Side-chain replacements in a minibinder for a Chloroflexota Roadblock/LAMTOR2 protein

The target is a Roadblock/LAMTOR2 domain-containing protein from a Chloroflexota bacterium.

Target sequence: MAIETTPSEFGDILQRMNKDGFFVASVLASEDGLPIASAPTPSTYDADTIAAMVALVKDFIKQTQTRLGLADVDEVSIFVNDRSRLICRYFNAGTQPFVLTVLAPPNQSYRRVTTRAVHEIQAAWEANGH

Starting binder: SRRERIVREFLREVDAAMAAFRRGEYRRLEIAVYRDPDGEYVYRFSFPNLAGLPFRIYLRSPKSVSLREIRREMLEILSDYRAALLERLRRLRS

Every structure and binding outcome here is a computed prediction, and none has been measured.

Against the starting design, which is the first template, Y43→L + F45→D + F55→D is predicted to make a far poorer binder. The variant has no reliable placement on the target. In the template, binder Y43 rests on target L70, F45 on F60 and T64, and F55 on M53, V57 and I78. Putting carboxylates against these largely hydrophobic surfaces is a likely cause, though the replacements cannot be judged separately.

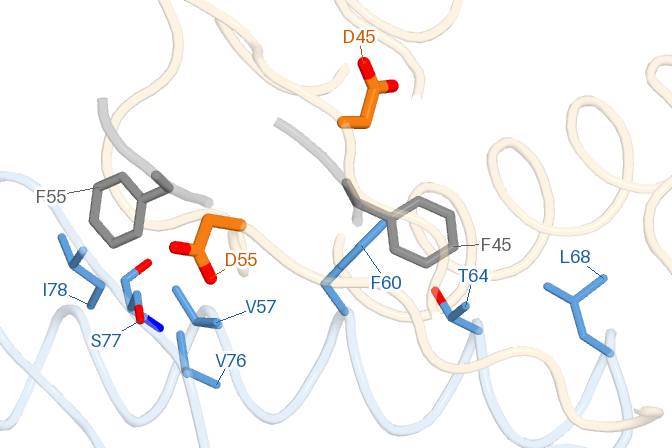
F55→D and F45→D laid onto the template's pose near target V57, F60, T64 and I78, with old side chains gray, new ones orange and target residues blue. Only one of the repeated predictions is pictured each time, with dashes for its possible hydrogen bonds; the description keeps to bonds found in a majority of the models.

The variant bearing L53→W + R56→Y + L85→F is predicted to hold the target much less tightly than the template does. Binder loop residue 53 leaves target M53 for N81 and R83, and binder Y81 loses target L56. On the binder's third strand, Y56 keeps its backbone hydrogen bond to target S77, while F85 on the second helix still meets target L56. Extra bulk may disturb the fit, but these changes hardly explain so large a drop.

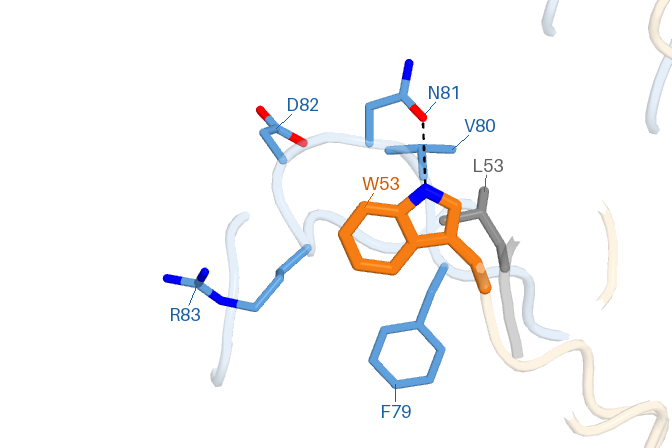
L53→W beside target F79 through R83, with the old binder laid onto the new pose.

For R56→E + E76→R + A84→N, the predicted outcome is essentially no change in affinity. Binder residue 56 keeps its hold on target S77 and F79 despite the charge reversal, as one might expect when the hydrogen bond uses the backbone. On the second helix, R76 turns a salt bridge with target R67 into a like-charge pairing, and N84 only grazes target D59 and Q63. That salt bridge looks dispensable.

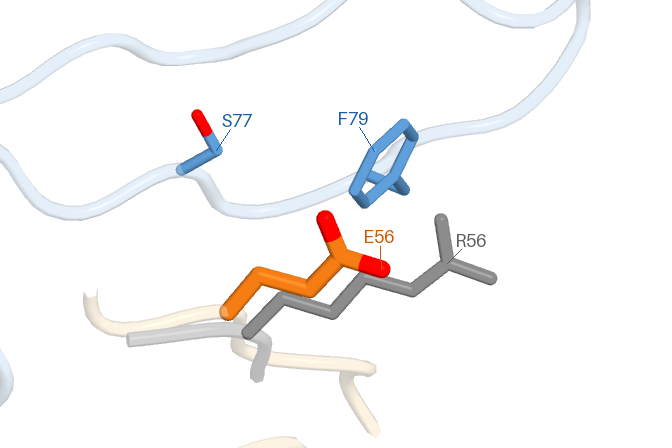
R56→E next to target S77 and F79.

Compared with the template, A51→L + L53→G + F55→L is predicted to leave binding about the same. Binder L51 picks up target M53 as G53 lets go of it, and L55 retains only target I78. The strand pairing shifts, with binder R56 now bonding to the backbone of target F79 and binder Y58 to that of S77. Gains and losses may be cancelling.

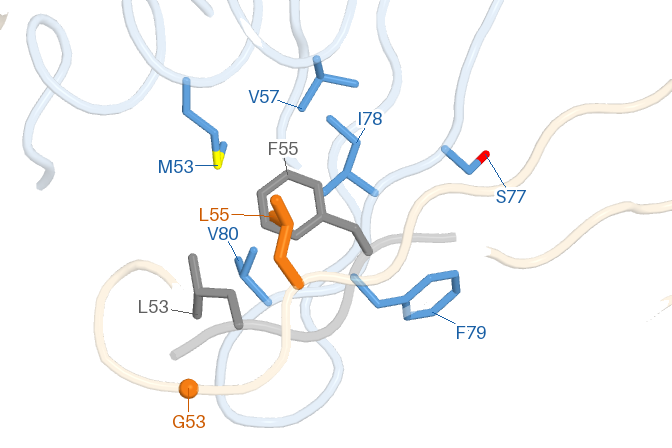
F55→L and L53→G near target M53, V57, I78 and V80.

With R56→A + S61→N + E73→N, the binder is predicted to engage the target more tightly, and this variant becomes the template. At the end of the third strand, binder N61 keeps serine's contact with target L70 and adds a hydrogen bond to the backbone of A71, which binder P62 now touches too. Binder A56 pairs with target F79 and Y58 with S77, while N73 stays against target L68. The longer amide at 61 plausibly anchors the strand's end. The shifted pairing also appeared in the previous variant without a gain, so it may not suffice alone.

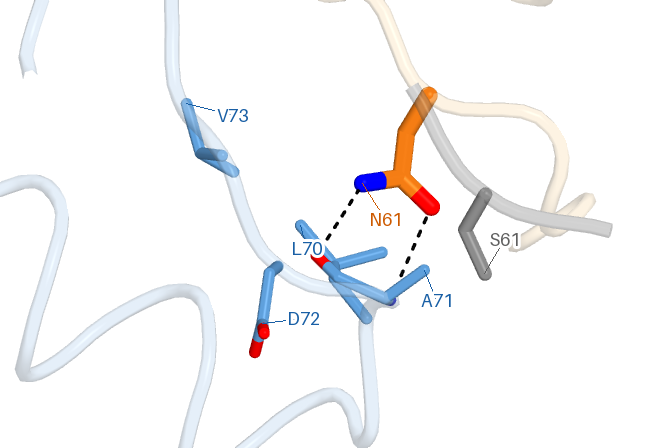
S61→N alongside target L70, A71, D72 and V73.

R3→M + I6→L + V65→A gives no appreciable change in predicted affinity. On the first helix, M3 gives up a hydrogen bond to target G33 and a salt bridge with D48 but reaches L56, and L6 moves from target T49 to A52 and M53. Binder A65 nearly loses target L68. New hydrophobic contact may offset what is lost.

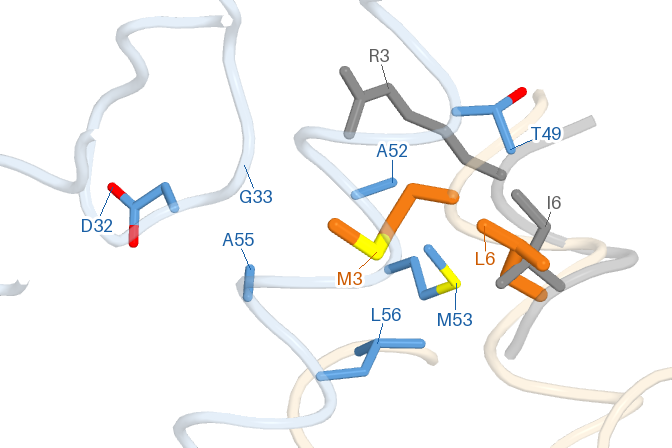
R3→M and I6→L near target G33, T49, A52, M53 and L56.

Relative to the template, I57→Y + L78→Y + R88→Y is predicted to leave a much poorer binder, with no dependable bound structure. Binder I57 had sat against target V57 and F60, where tyrosine may be too large and polar. Binder L78 had only brushed target F60, and R88 had touched target L56, bonded to the D32 backbone and formed a salt bridge with D59. Any of these replacements could be responsible.

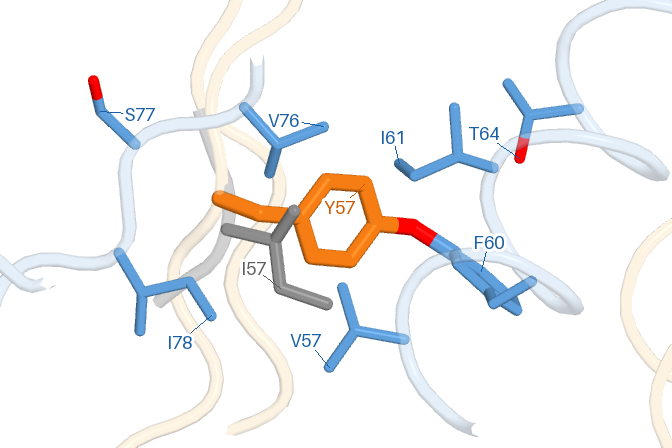
I57→Y among target V57, F60, I61 and V76.

The binder carrying I6→V + A84→E + R88→L is expected to bind less tightly than the template. Binder V6 shifts from target T49 to A52 and M53. Binder E84 hydrogen-bonds to target Q63 but sits close to the acidic D59, just as L88 removes the salt bridge to that residue. Adding a negative charge there while removing a positive one is a reasonable explanation.

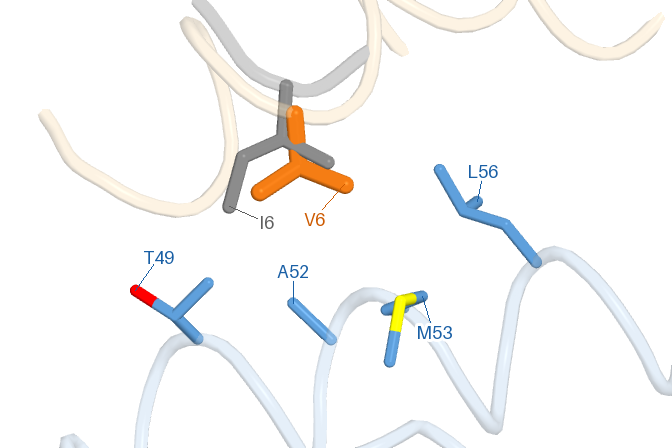
I6→V facing target T49, A52, M53 and L56.

For F10→W + A56→M + Y81→F, the prediction is roughly unchanged affinity. Binder W10 adds target V57 to its contacts with M53 and L56, and M56 lays its side chain on target F79. Binder F81 loses target L56, including the hydrogen bond to its backbone, but stays against D59 and F60. The tyrosine hydroxyl seems inessential in this combination.

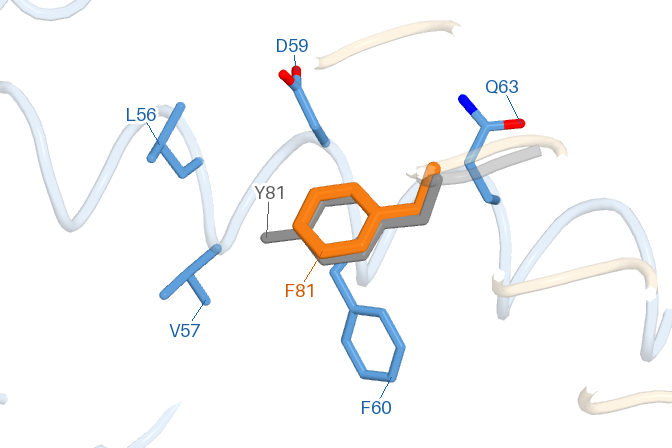
Y81→F beside target L56, D59 and F60.

Against the template, I6→V + Y58→E + L59→F is predicted to make a better binder, so all three replacements are carried forward. Where binder L59 touched only target I61, F59 spans I61, L70 and V73. Binder E58 keeps the backbone bond to target S77 and the contact with F79, and V6 moves from target T49 to A52. Fuller coverage of a hydrophobic patch by the ring is the likeliest contributor, although no variant isolates it.

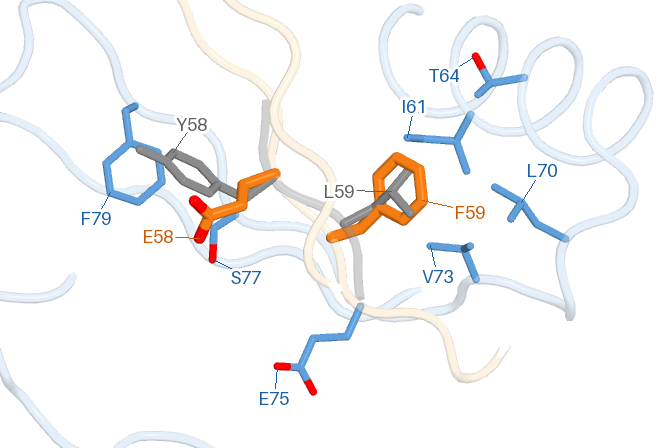
L59→F and Y58→E near target I61, L70, V73, S77 and F79.

The variant with F55→M + E76→R + Y81→E is predicted to bind about as tightly as the new template. Binder M55 keeps target M53 and V80 but drops V57 and I78, and R76 again forfeits the salt bridge with target R67. Binder E81 hydrogen-bonds to the backbone of target F60 while lying near D59. An acid near target D59 is therefore not always costly, and the contacts do not show why so much is tolerated.

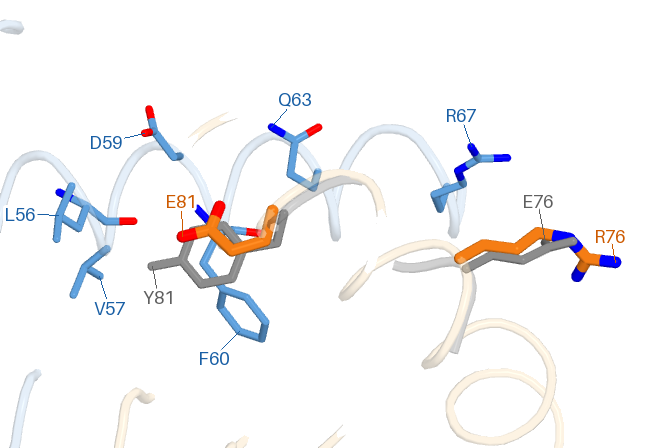
Y81→E and E76→R near target D59, F60, Q63 and R67.

With R2→N + V6→I + A84→N, predicted affinity stays about level. At the start of the first helix, N2 trades salt bridges with target D46 and D48 for hydrogen bonds to D46 and T49, while binder R3 takes up the bridge to D48. Binder I6 returns to target T49, and N84 touches target D59 without adding charge. Neighbouring polar groups appear able to cover for each other.

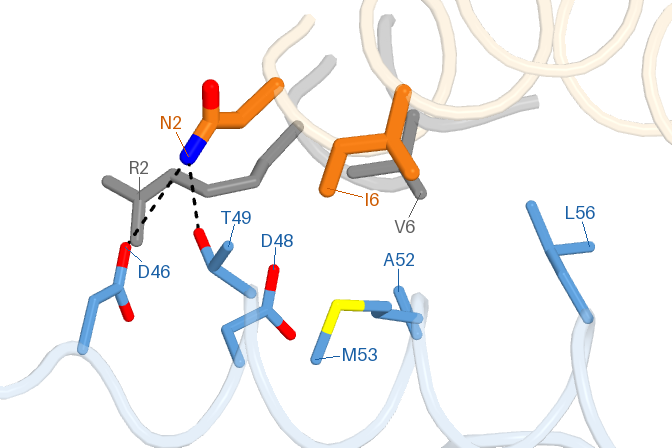
R2→N and V6→I near target D46, D48, T49 and A52.

Set against the template, V6→L + F59→Y + N73→E is predicted to be an equivalent binder. Binder Y59 covers the same patch as phenylalanine and adds a hydrogen bond to target T64. Binder L6 extends to target M53 and L56, and E73 still meets target L68. Either ring seems to suit position 59, and the added contacts bring no net gain.

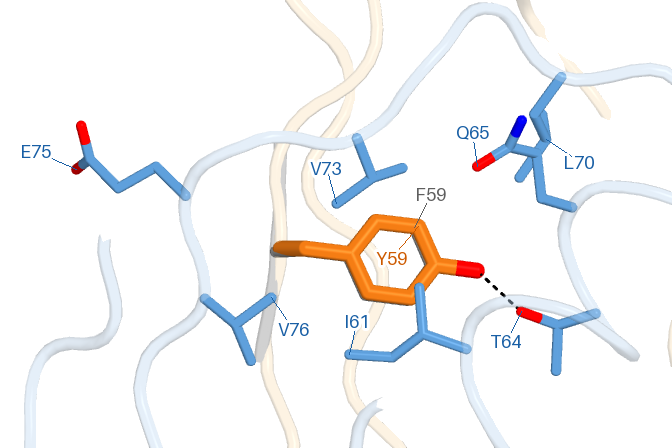
F59→Y among target I61, T64, L70 and V73.

The binder bearing R3→V + E69→Q + D80→H should, by prediction, hold the target about as tightly as the template does. Binder V3 leaves the target's D32 to L34 loop and touches D48 and A52. Binder Q69 remains marginal to target L68, and H80 replaces a salt bridge to target R67 with a hydrogen bond. These polar contacts look adaptable.

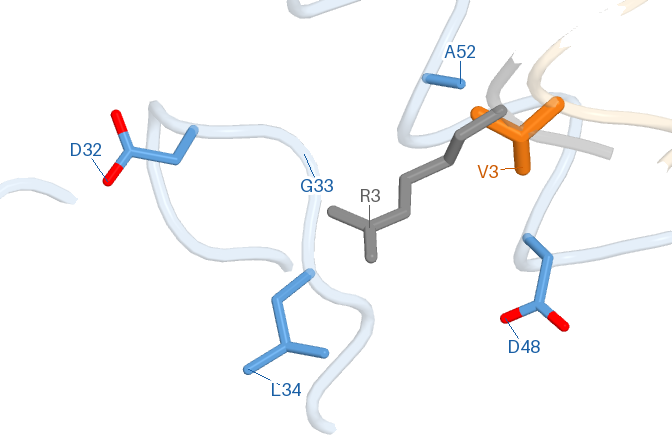
R3→V near target D32, G33, L34, D48 and A52.

For R2→K + I70→Y + A84→E, the computed outcome is a large loss of affinity. Binder K2 keeps the salt bridge with target D46 but loses D48 and T49. Binder Y70 all but loses the contact isoleucine made with target L68, and E84 again lies by target D59. Since asparagine was tolerated at position 2, I suspect the other replacements more.

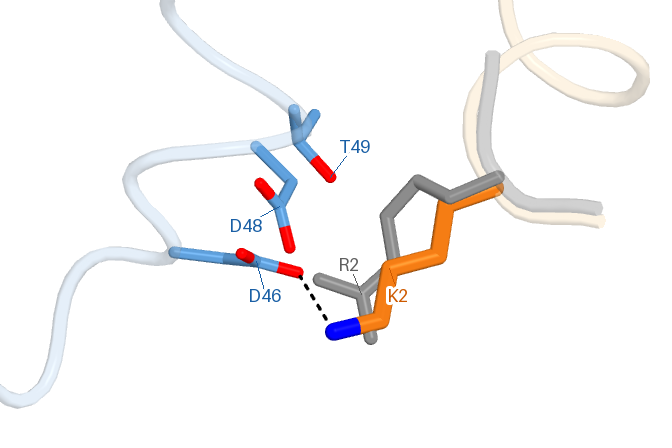
R2→K beside target D46, D48 and T49.

Against the template, R3→P + Y81→M + R88→E is predicted to leave a poorer binder. Binder P3 touches only target D48, and proline may unsettle the first helix. Binder M81 keeps target L56, D59 and F60 but lacks the hydrogen bond. Binder E88 loses both the salt bridge with target D59 and a bond to the E31 backbone. Every variant lacking R88 has fared worse, which suggests it matters, though it never changes alone.

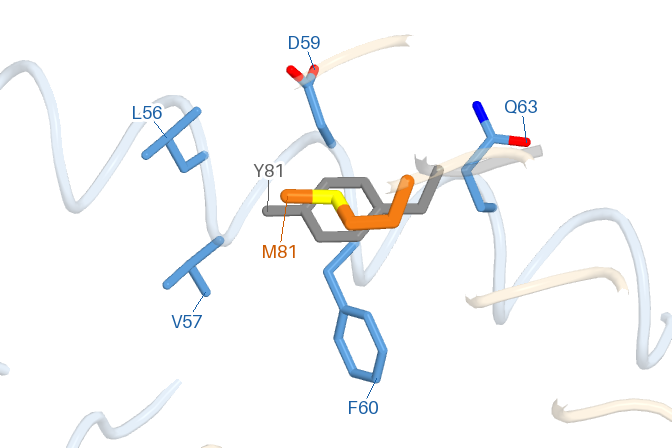
Y81→M against target L56, D59 and F60.

The best design overall carries I6→V + R56→A + Y58→E + L59→F + S61→N + E73→N. It is predicted to bind far better than the starting design, with a confidently modelled interface.

Final binder: SRRERVVREFLREVDAAMAAFRRGEYRRLEIAVYRDPDGEYVYRFSFPNLAGLPFAIEFRNPKSVSLREIRRNMLEILSDYRAALLERLRRLRS

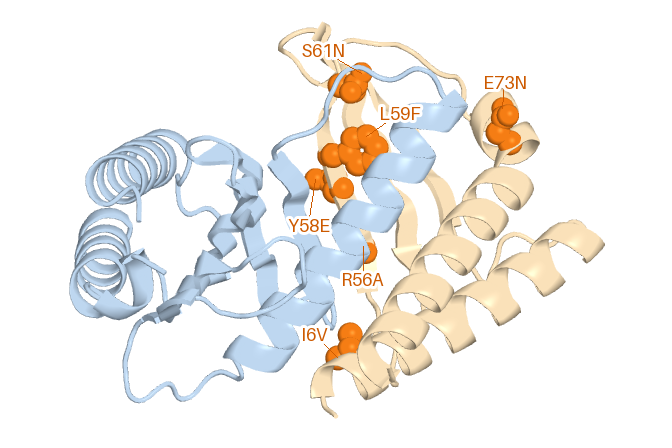
The final complex, with the target pale blue, the binder pale orange and side chains that differ from the start as orange spheres.

For this target, the predictions favor a binder strand that pairs through its backbone with target S77, F79 and N81 and presents hydrophobic side chains to the neighbouring helix. In the binder, that means phenylalanine, leucine or methionine at 55, isoleucine at 57, an aromatic ring at 59 and asparagine at 61 to reach the target A71 backbone. They also favor keeping binder F45 against target F60, I70 against target L68 and R88 beside target D59. Binder positions 2, 3, 6, 56, 76, 80 and 81 each accept some variation.

The predictions argue against aspartate at binder 45 or 55, tryptophan at 53, tyrosine at 57 or 70, glutamate at 84, proline at 3 and any loss of R88. Each of these was tried only alongside other replacements, so treat them as suspects.